Scientist: What surface of the target does the binder cover?

Colleague: The target is a PadR N-terminal domain-containing transcription regulator. The binder covers a stretch near its N-terminus and the largely hydrophobic face of a helix near its C-terminus.

Scientist: Here is the target: MPSQTNPDDRVTLLQGTLDLLILKTLVLGACHGQGIARSILRQSEEAFFVDHGSLYLALQRLEDKKWISAKWGVSENNRKARFYSLTAKGRQQLAEKTNEWQRLTRAMGLILNGGPGTEEV

And the starting minibinder, our first reference: DDDDDDESSGFLVDLFLTWALLESRRYRRRHGDSPRARRILALFRELIALAERAEGDDRAFKRAALARLREALRRQ

How is each replacement judged?

Colleague: Against the reference, the best design so far. Structures and outcomes alike are computed, not measured.

Scientist: Weaker or stronger: the binder with glutamate 7 to serine and leucine 73 to isoleucine?

Colleague: Neither, as predicted. Position 7, in the binder's first helix, loses its contact with target Lys65. In the fourth helix, Ile73 rests against target Leu110 and Ile111, as leucine does. Neither replacement is kept.

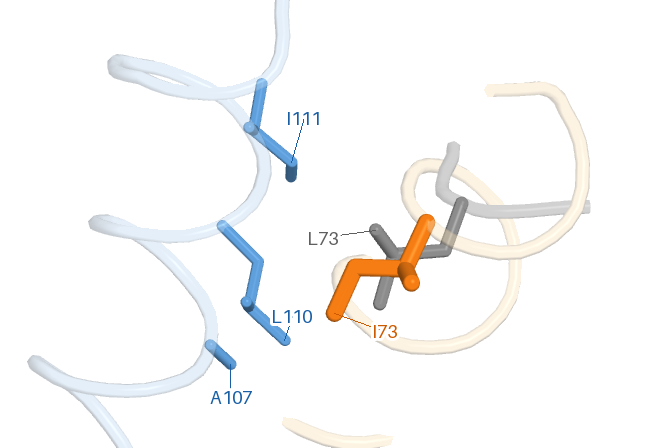
Leucine 73 to isoleucine, with the old side chain gray, the new one orange, and target Ala107, Leu110 and Ile111 blue. The close-ups each come from a single predicted structure, whose polar contacts are dashed; only those that persist from model to model count as bonds in the text.

Scientist: Is phenylalanine 11 to threonine bad news for binding?

Colleague: It is predicted to be neither good nor bad. In the second helix, Phe11 touches target Gly16, Asp19, Leu20, Trp67 and Lys97. Threonine retains only Leu20 and Lys97, so the ring seems dispensable. The reference stays.

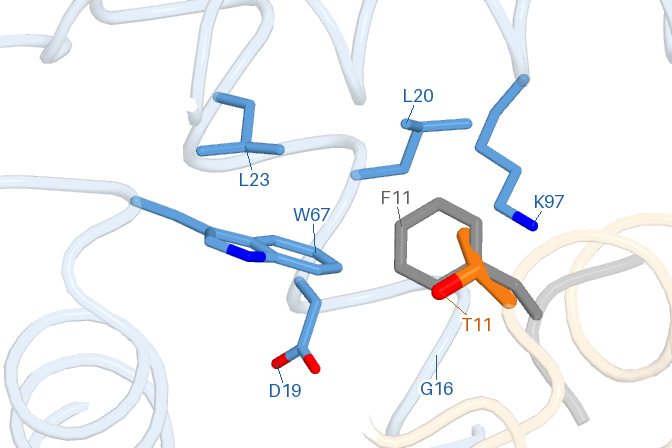
Phenylalanine 11 to threonine, with target Gly16, Asp19, Leu20, Trp67 and Lys97.

Scientist: Better, worse or a tie for arginine 30 to leucine?

Colleague: A predicted tie, and it is not kept. Neither side chain makes lasting contact with the target from this second-helix position.

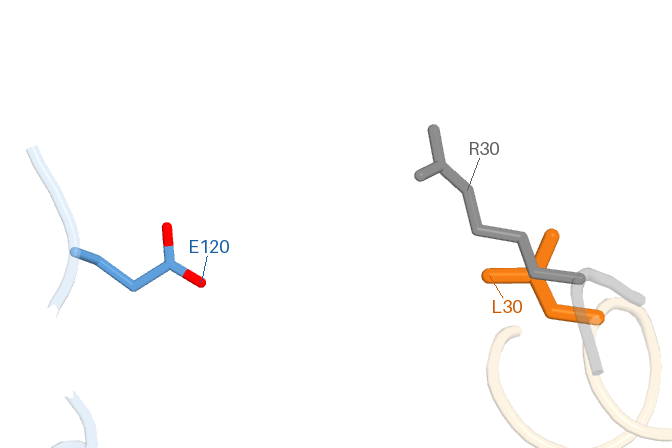
Arginine 30 to leucine, with target Glu120.

Scientist: Do tyrosine 27 to methionine and leucine 69 to tryptophan reduce binding?

Colleague: Yes, predicted binding falls, so both are dropped. Position 27, in the second helix, loses target Leu112. Position 69, in the fourth, keeps target Met108 and Ile111 but loses Ala107, and the binder shifts. Tryptophan may be too bulky, though either replacement could be responsible.

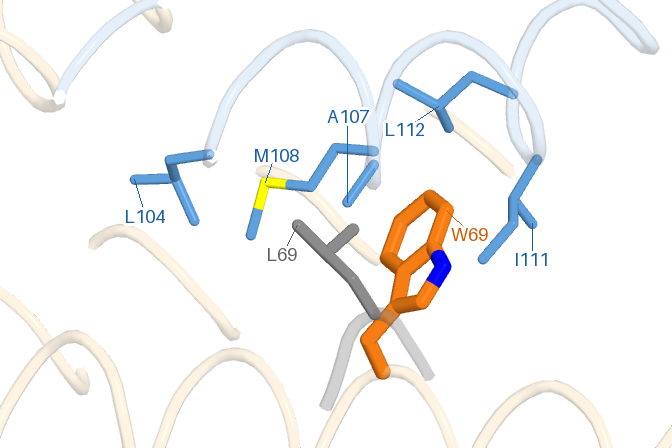
Leucine 69 to tryptophan, with target Ala107, Met108 and Ile111.

Scientist: Does binding survive leucine 15 to glutamate, leucine 43 to serine and leucine 47 to arginine intact?

Colleague: No, it is predicted to weaken greatly, and the reference stands. Binder Leu15 lies against target Leu20 and Trp101, while the binder's third helix sets Leu43 on target Ile111 and Leu47 on target Met108. The new design cannot be placed reliably. Polar and charged groups probably suit this oily surface poorly, but their separate effects are unknown.

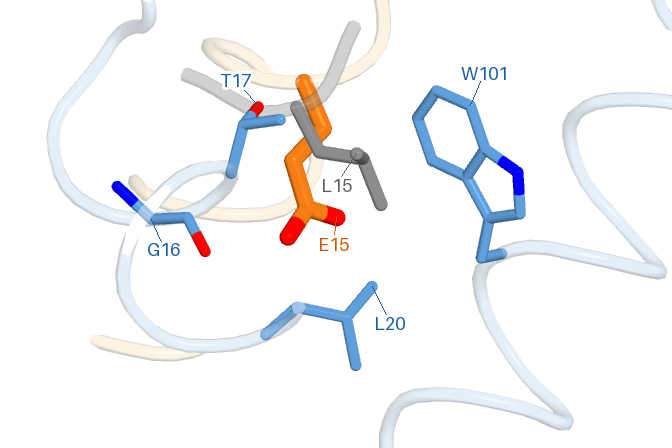
Leucine 15 to glutamate, with target Thr17, Leu20 and Trp101.

Scientist: So if I change glutamate 7 to histidine, does binding go down?

Colleague: No, predicted binding holds steady. The contact with target Lys65 disappears again without evident cost. The reference is unchanged.

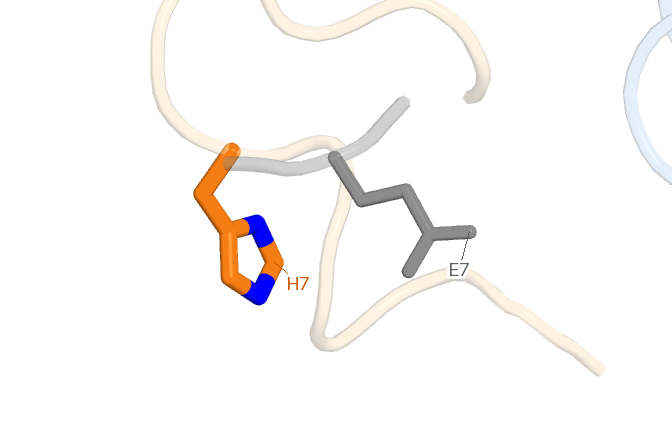
Glutamate 7 to histidine, with the old binder laid onto the new pose and no target residue close enough to draw.

Scientist: Weaker or stronger with glutamate 7 to serine alone?

Colleague: Neither, in the prediction, so it is not kept. Serine gives up target Lys65, and binder Gln76 loses its hydrogen bond to the backbone of target Ile111. Neither contact appears essential.

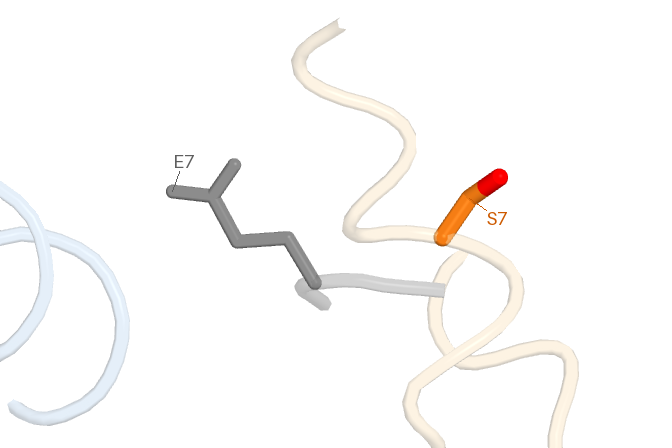
Glutamate 7 to serine, with the old binder laid onto the new pose and no target residue within drawing range.

Scientist: Is it bad news to combine arginine 36 to isoleucine, leucine 43 to tyrosine and glutamine 76 to methionine?

Colleague: Yes, very bad for predicted binding, and all are discarded. In the reference, third-helix Arg36 hydrogen-bonds to the backbone of target Ile111 and Leu112. Binder Gln76 and Leu43 also engage that isoleucine. The new design has no dependable placement. Isoleucine and methionine side chains cannot donate those bonds, and tyrosine may crowd the site, but no single cause is isolated.

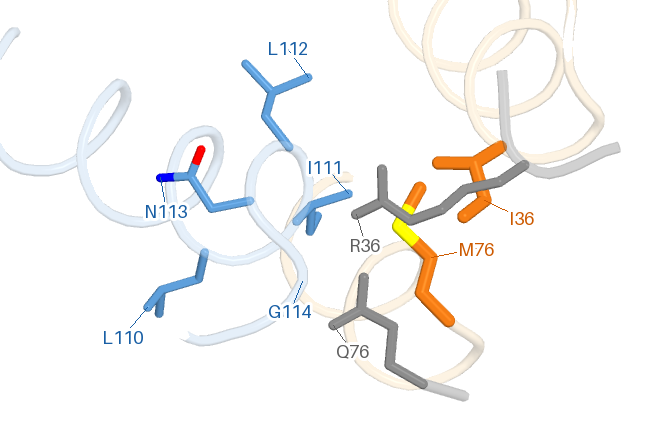
Glutamine 76 to methionine and arginine 36 to isoleucine, laid onto the earlier design's pose, with target Leu110 through Gly114.

Scientist: Better, worse or a tie for serine 9 to aspartate with threonine 18 to glutamine?

Colleague: Better, by prediction, and this becomes the reference. Asp9, in a loop, forms a salt bridge with target Lys65 where serine has no steady partner. In the second helix, Gln18 keeps threonine's hydrogen bond to target Thr17 and loses target Phe48. It also bonds to the backbone of target Thr12 and Leu14 and lies against Leu13 and Leu14. Its longer reach plausibly suits that target loop, although the credit cannot be divided.

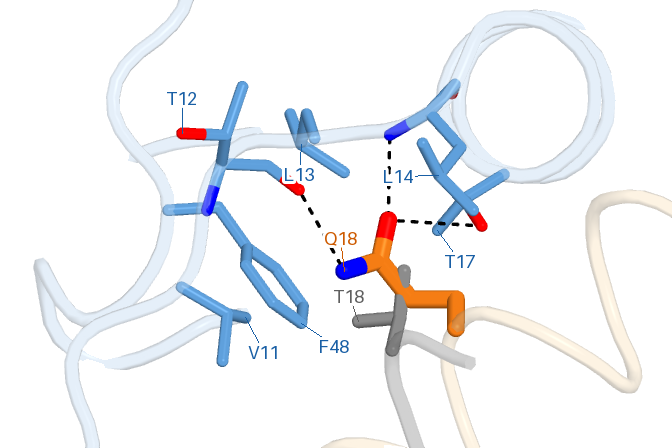
Threonine 18 to glutamine, with target Thr12, Leu13, Leu14, Thr17 and Phe48.

Scientist: Do phenylalanine 44 to aspartate and alanine 72 to glycine reduce binding?

Colleague: Yes, the predicted loss is large, and neither is kept. Third-helix Phe44 covers target Met108 and Leu112, and fourth-helix Ala72 touches target Ile111. With the replacements, no trustworthy arrangement emerges. Burying a charge there is probably costly, and glycine may also loosen its helix.

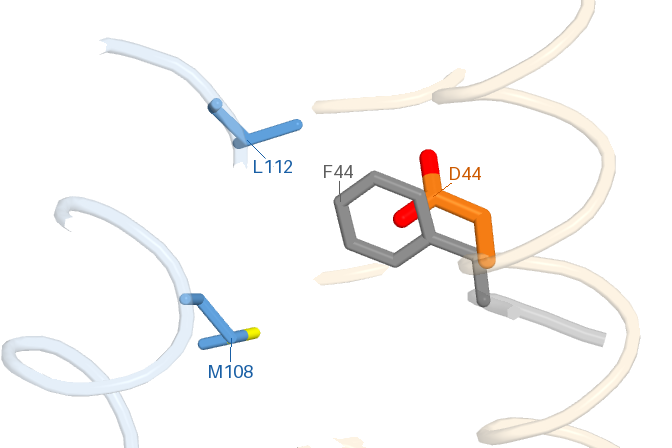
Phenylalanine 44 to aspartate, with target Met108 and Leu112.

Scientist: Does binding survive phenylalanine 11 to isoleucine intact?

Colleague: Yes, and it is predicted to improve greatly, giving a new reference. Isoleucine keeps target Leu20, Trp67 and Lys97 and trades Asp19 for Gly16. The gain comes even though binder Asp9 loses its bridge to target Lys65. Isoleucine may fit more easily than the ring while offering more hydrophobic surface than threonine, though threonine's tie comes from an earlier reference.

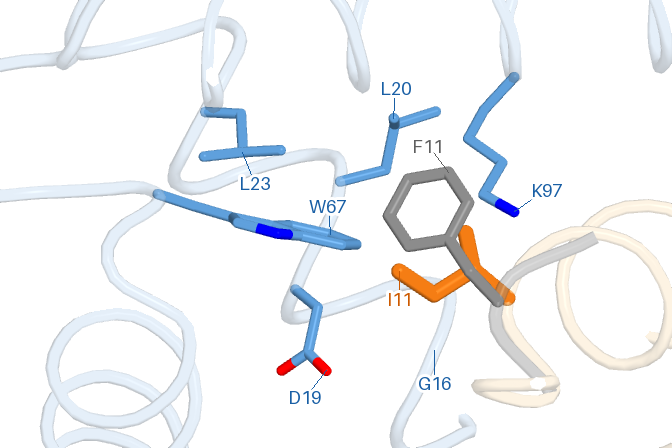
Phenylalanine 11 to isoleucine, with target Gly16, Asp19, Leu20, Trp67 and Lys97.

Scientist: So if I introduce glutamate 7 to aspartate and lysine 62 to threonine, does binding go down?

Colleague: No, predicted binding goes up, and both carry forward. Position 7 has no steady target contact before or after. In the fourth helix, Thr62 still touches target Glu100, without lysine's salt bridge. Elsewhere, binder Leu12 gains target Lys97 and binder Ile40 gains target Ile111, while other contacts lapse. These shifts do not clearly explain the gain.

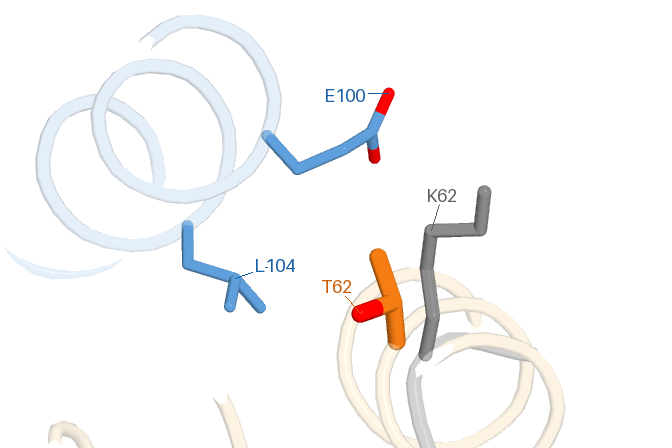
Lysine 62 to threonine, with target Glu100 and Leu104.

Scientist: Weaker or stronger with arginine 36 to tyrosine?

Colleague: Much weaker, as modelled, so arginine stays. Its hydrogen bond to the backbone of target Ile111 vanishes, and tyrosine only grazes target Leu112. Backbone carbonyls are exposed where a helix ends, and a long, positive donor probably suits them. That also fits the loss in the design containing isoleucine here.

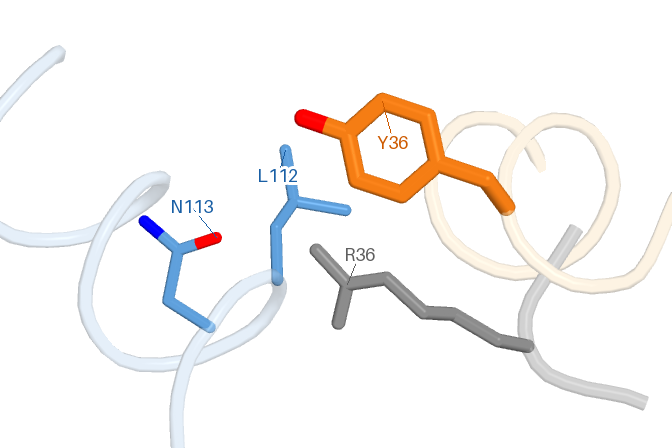
Arginine 36 to tyrosine, with the old binder laid onto the new pose, and target Leu112 and Asn113.

Scientist: Is aspartate 5 to tyrosine bad news?

Colleague: Neither good nor bad, by prediction, and it is not kept. This first-helix position has no steady target partner either way. Binder Gln76 gains a hydrogen bond to the backbone of target Gly115, without evident benefit.

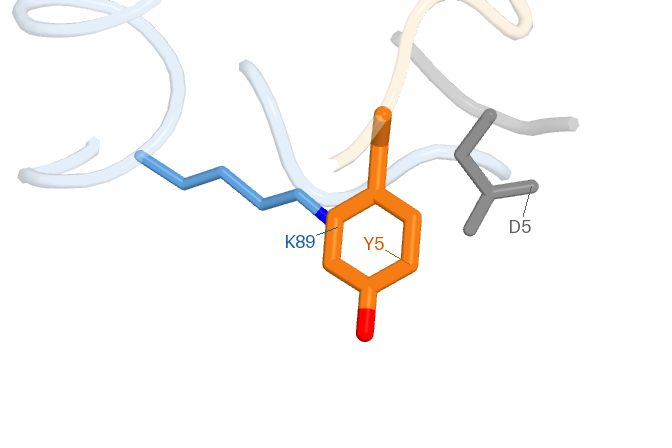
Aspartate 5 to tyrosine, with the old binder laid onto the new pose, and target Lys89.

Scientist: Better, worse or a tie for aspartate 58 to serine with leucine 69 to isoleucine?

Colleague: A computed tie, so the reference stands. Position 58, in the fourth helix, loses a salt bridge with target Lys97. Ile69 keeps target Ala107 and Met108 but loses Ile111. New packing, of binder Leu43 against target Met108 and binder Thr62 against target Leu104, may compensate.

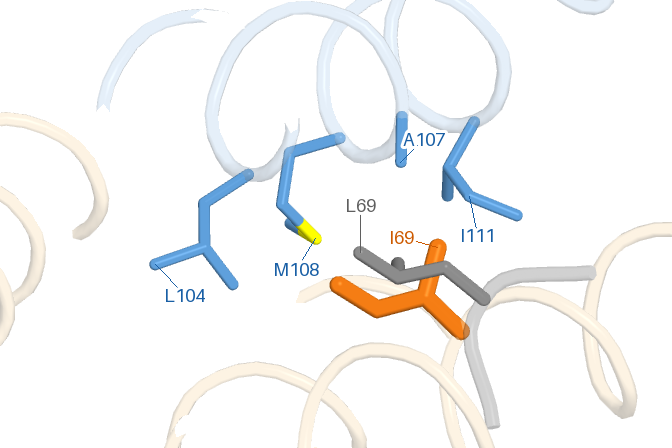
Leucine 69 to isoleucine, with target Leu104, Ala107, Met108 and Ile111.

Scientist: Do serine 8 to arginine, leucine 12 to isoleucine and leucine 69 to isoleucine reduce binding?

Colleague: No, they increase predicted binding, and all are kept. Position 8, in a loop, has no steady target contact either way. Both isoleucines retain the leucines' partners: target Lys97, Glu100 and Trp101 for position 12, and target Ala107, Met108 and Ile111 for position 69. Binder Trp19 now reaches target Leu112, and binder Thr62 hydrogen-bonds to target Glu100 and touches Leu104, though binder Asp14 loses a backbone bond to target Thr17. Subtle repacking may be the reason, but no single replacement can be credited.

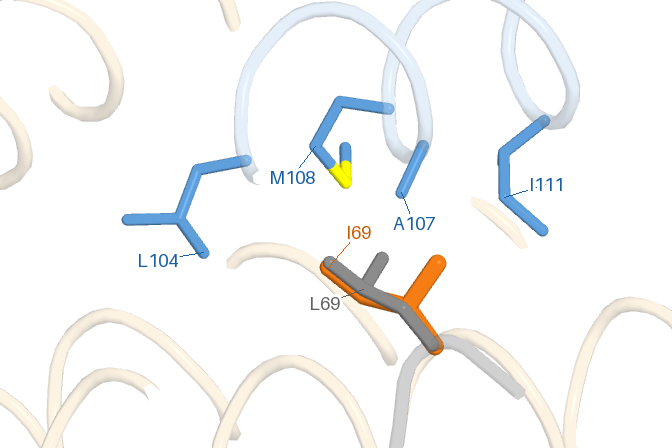
Leucine 69 to isoleucine, beside target Leu104, Ala107, Met108 and Ile111.

Scientist: Which design is best overall?

Colleague: That one, predicted to bind far better than the start, with a confidently modelled interface. It carries Asp7, Arg8, Asp9, Ile11, Ile12, Gln18, Thr62 and Ile69.

Its sequence is: DDDDDDDRDGIIVDLFLQWALLESRRYRRRHGDSPRARRILALFRELIALAERAEGDDRAFTRAALARIREALRRQ

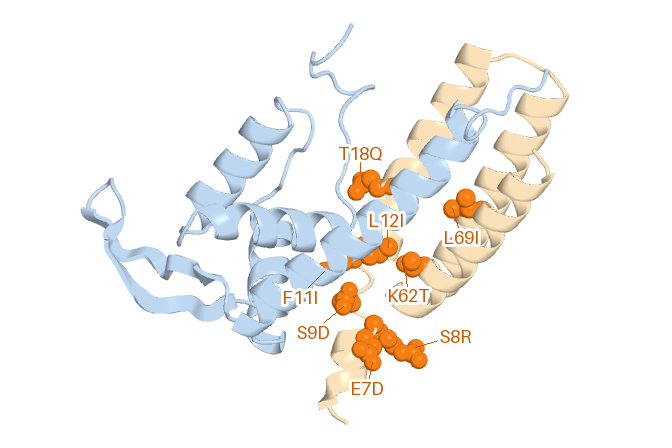
The whole final complex, with the target pale blue, the binder pale orange and side chains that differ from the start as orange spheres.

Scientist: What does this target want from a binder?

Colleague: The predictions favor a hydrophobic face with hydrogen bonds to exposed target backbone. The clearest preferences are compact, hydrophobic isoleucine at binder position 11, against target Leu20 and Trp67, and arginine at 36, reaching the backbone of target Ile111. Binder Gln18, Thr62, Ile12 and Ile69 are favored too, though only as parts of combinations.

Binder Leu15, Trp19, Tyr27, Leu43, Phe44 and Leu47 cover the target helix from Trp101 to Leu112. The predictions argue against removing Arg36 and, from combined replacements, against charged or small polar groups in that hydrophobic face and perhaps a bulky ring at 69. Binder positions 5, 7 and 30 appear to tolerate change.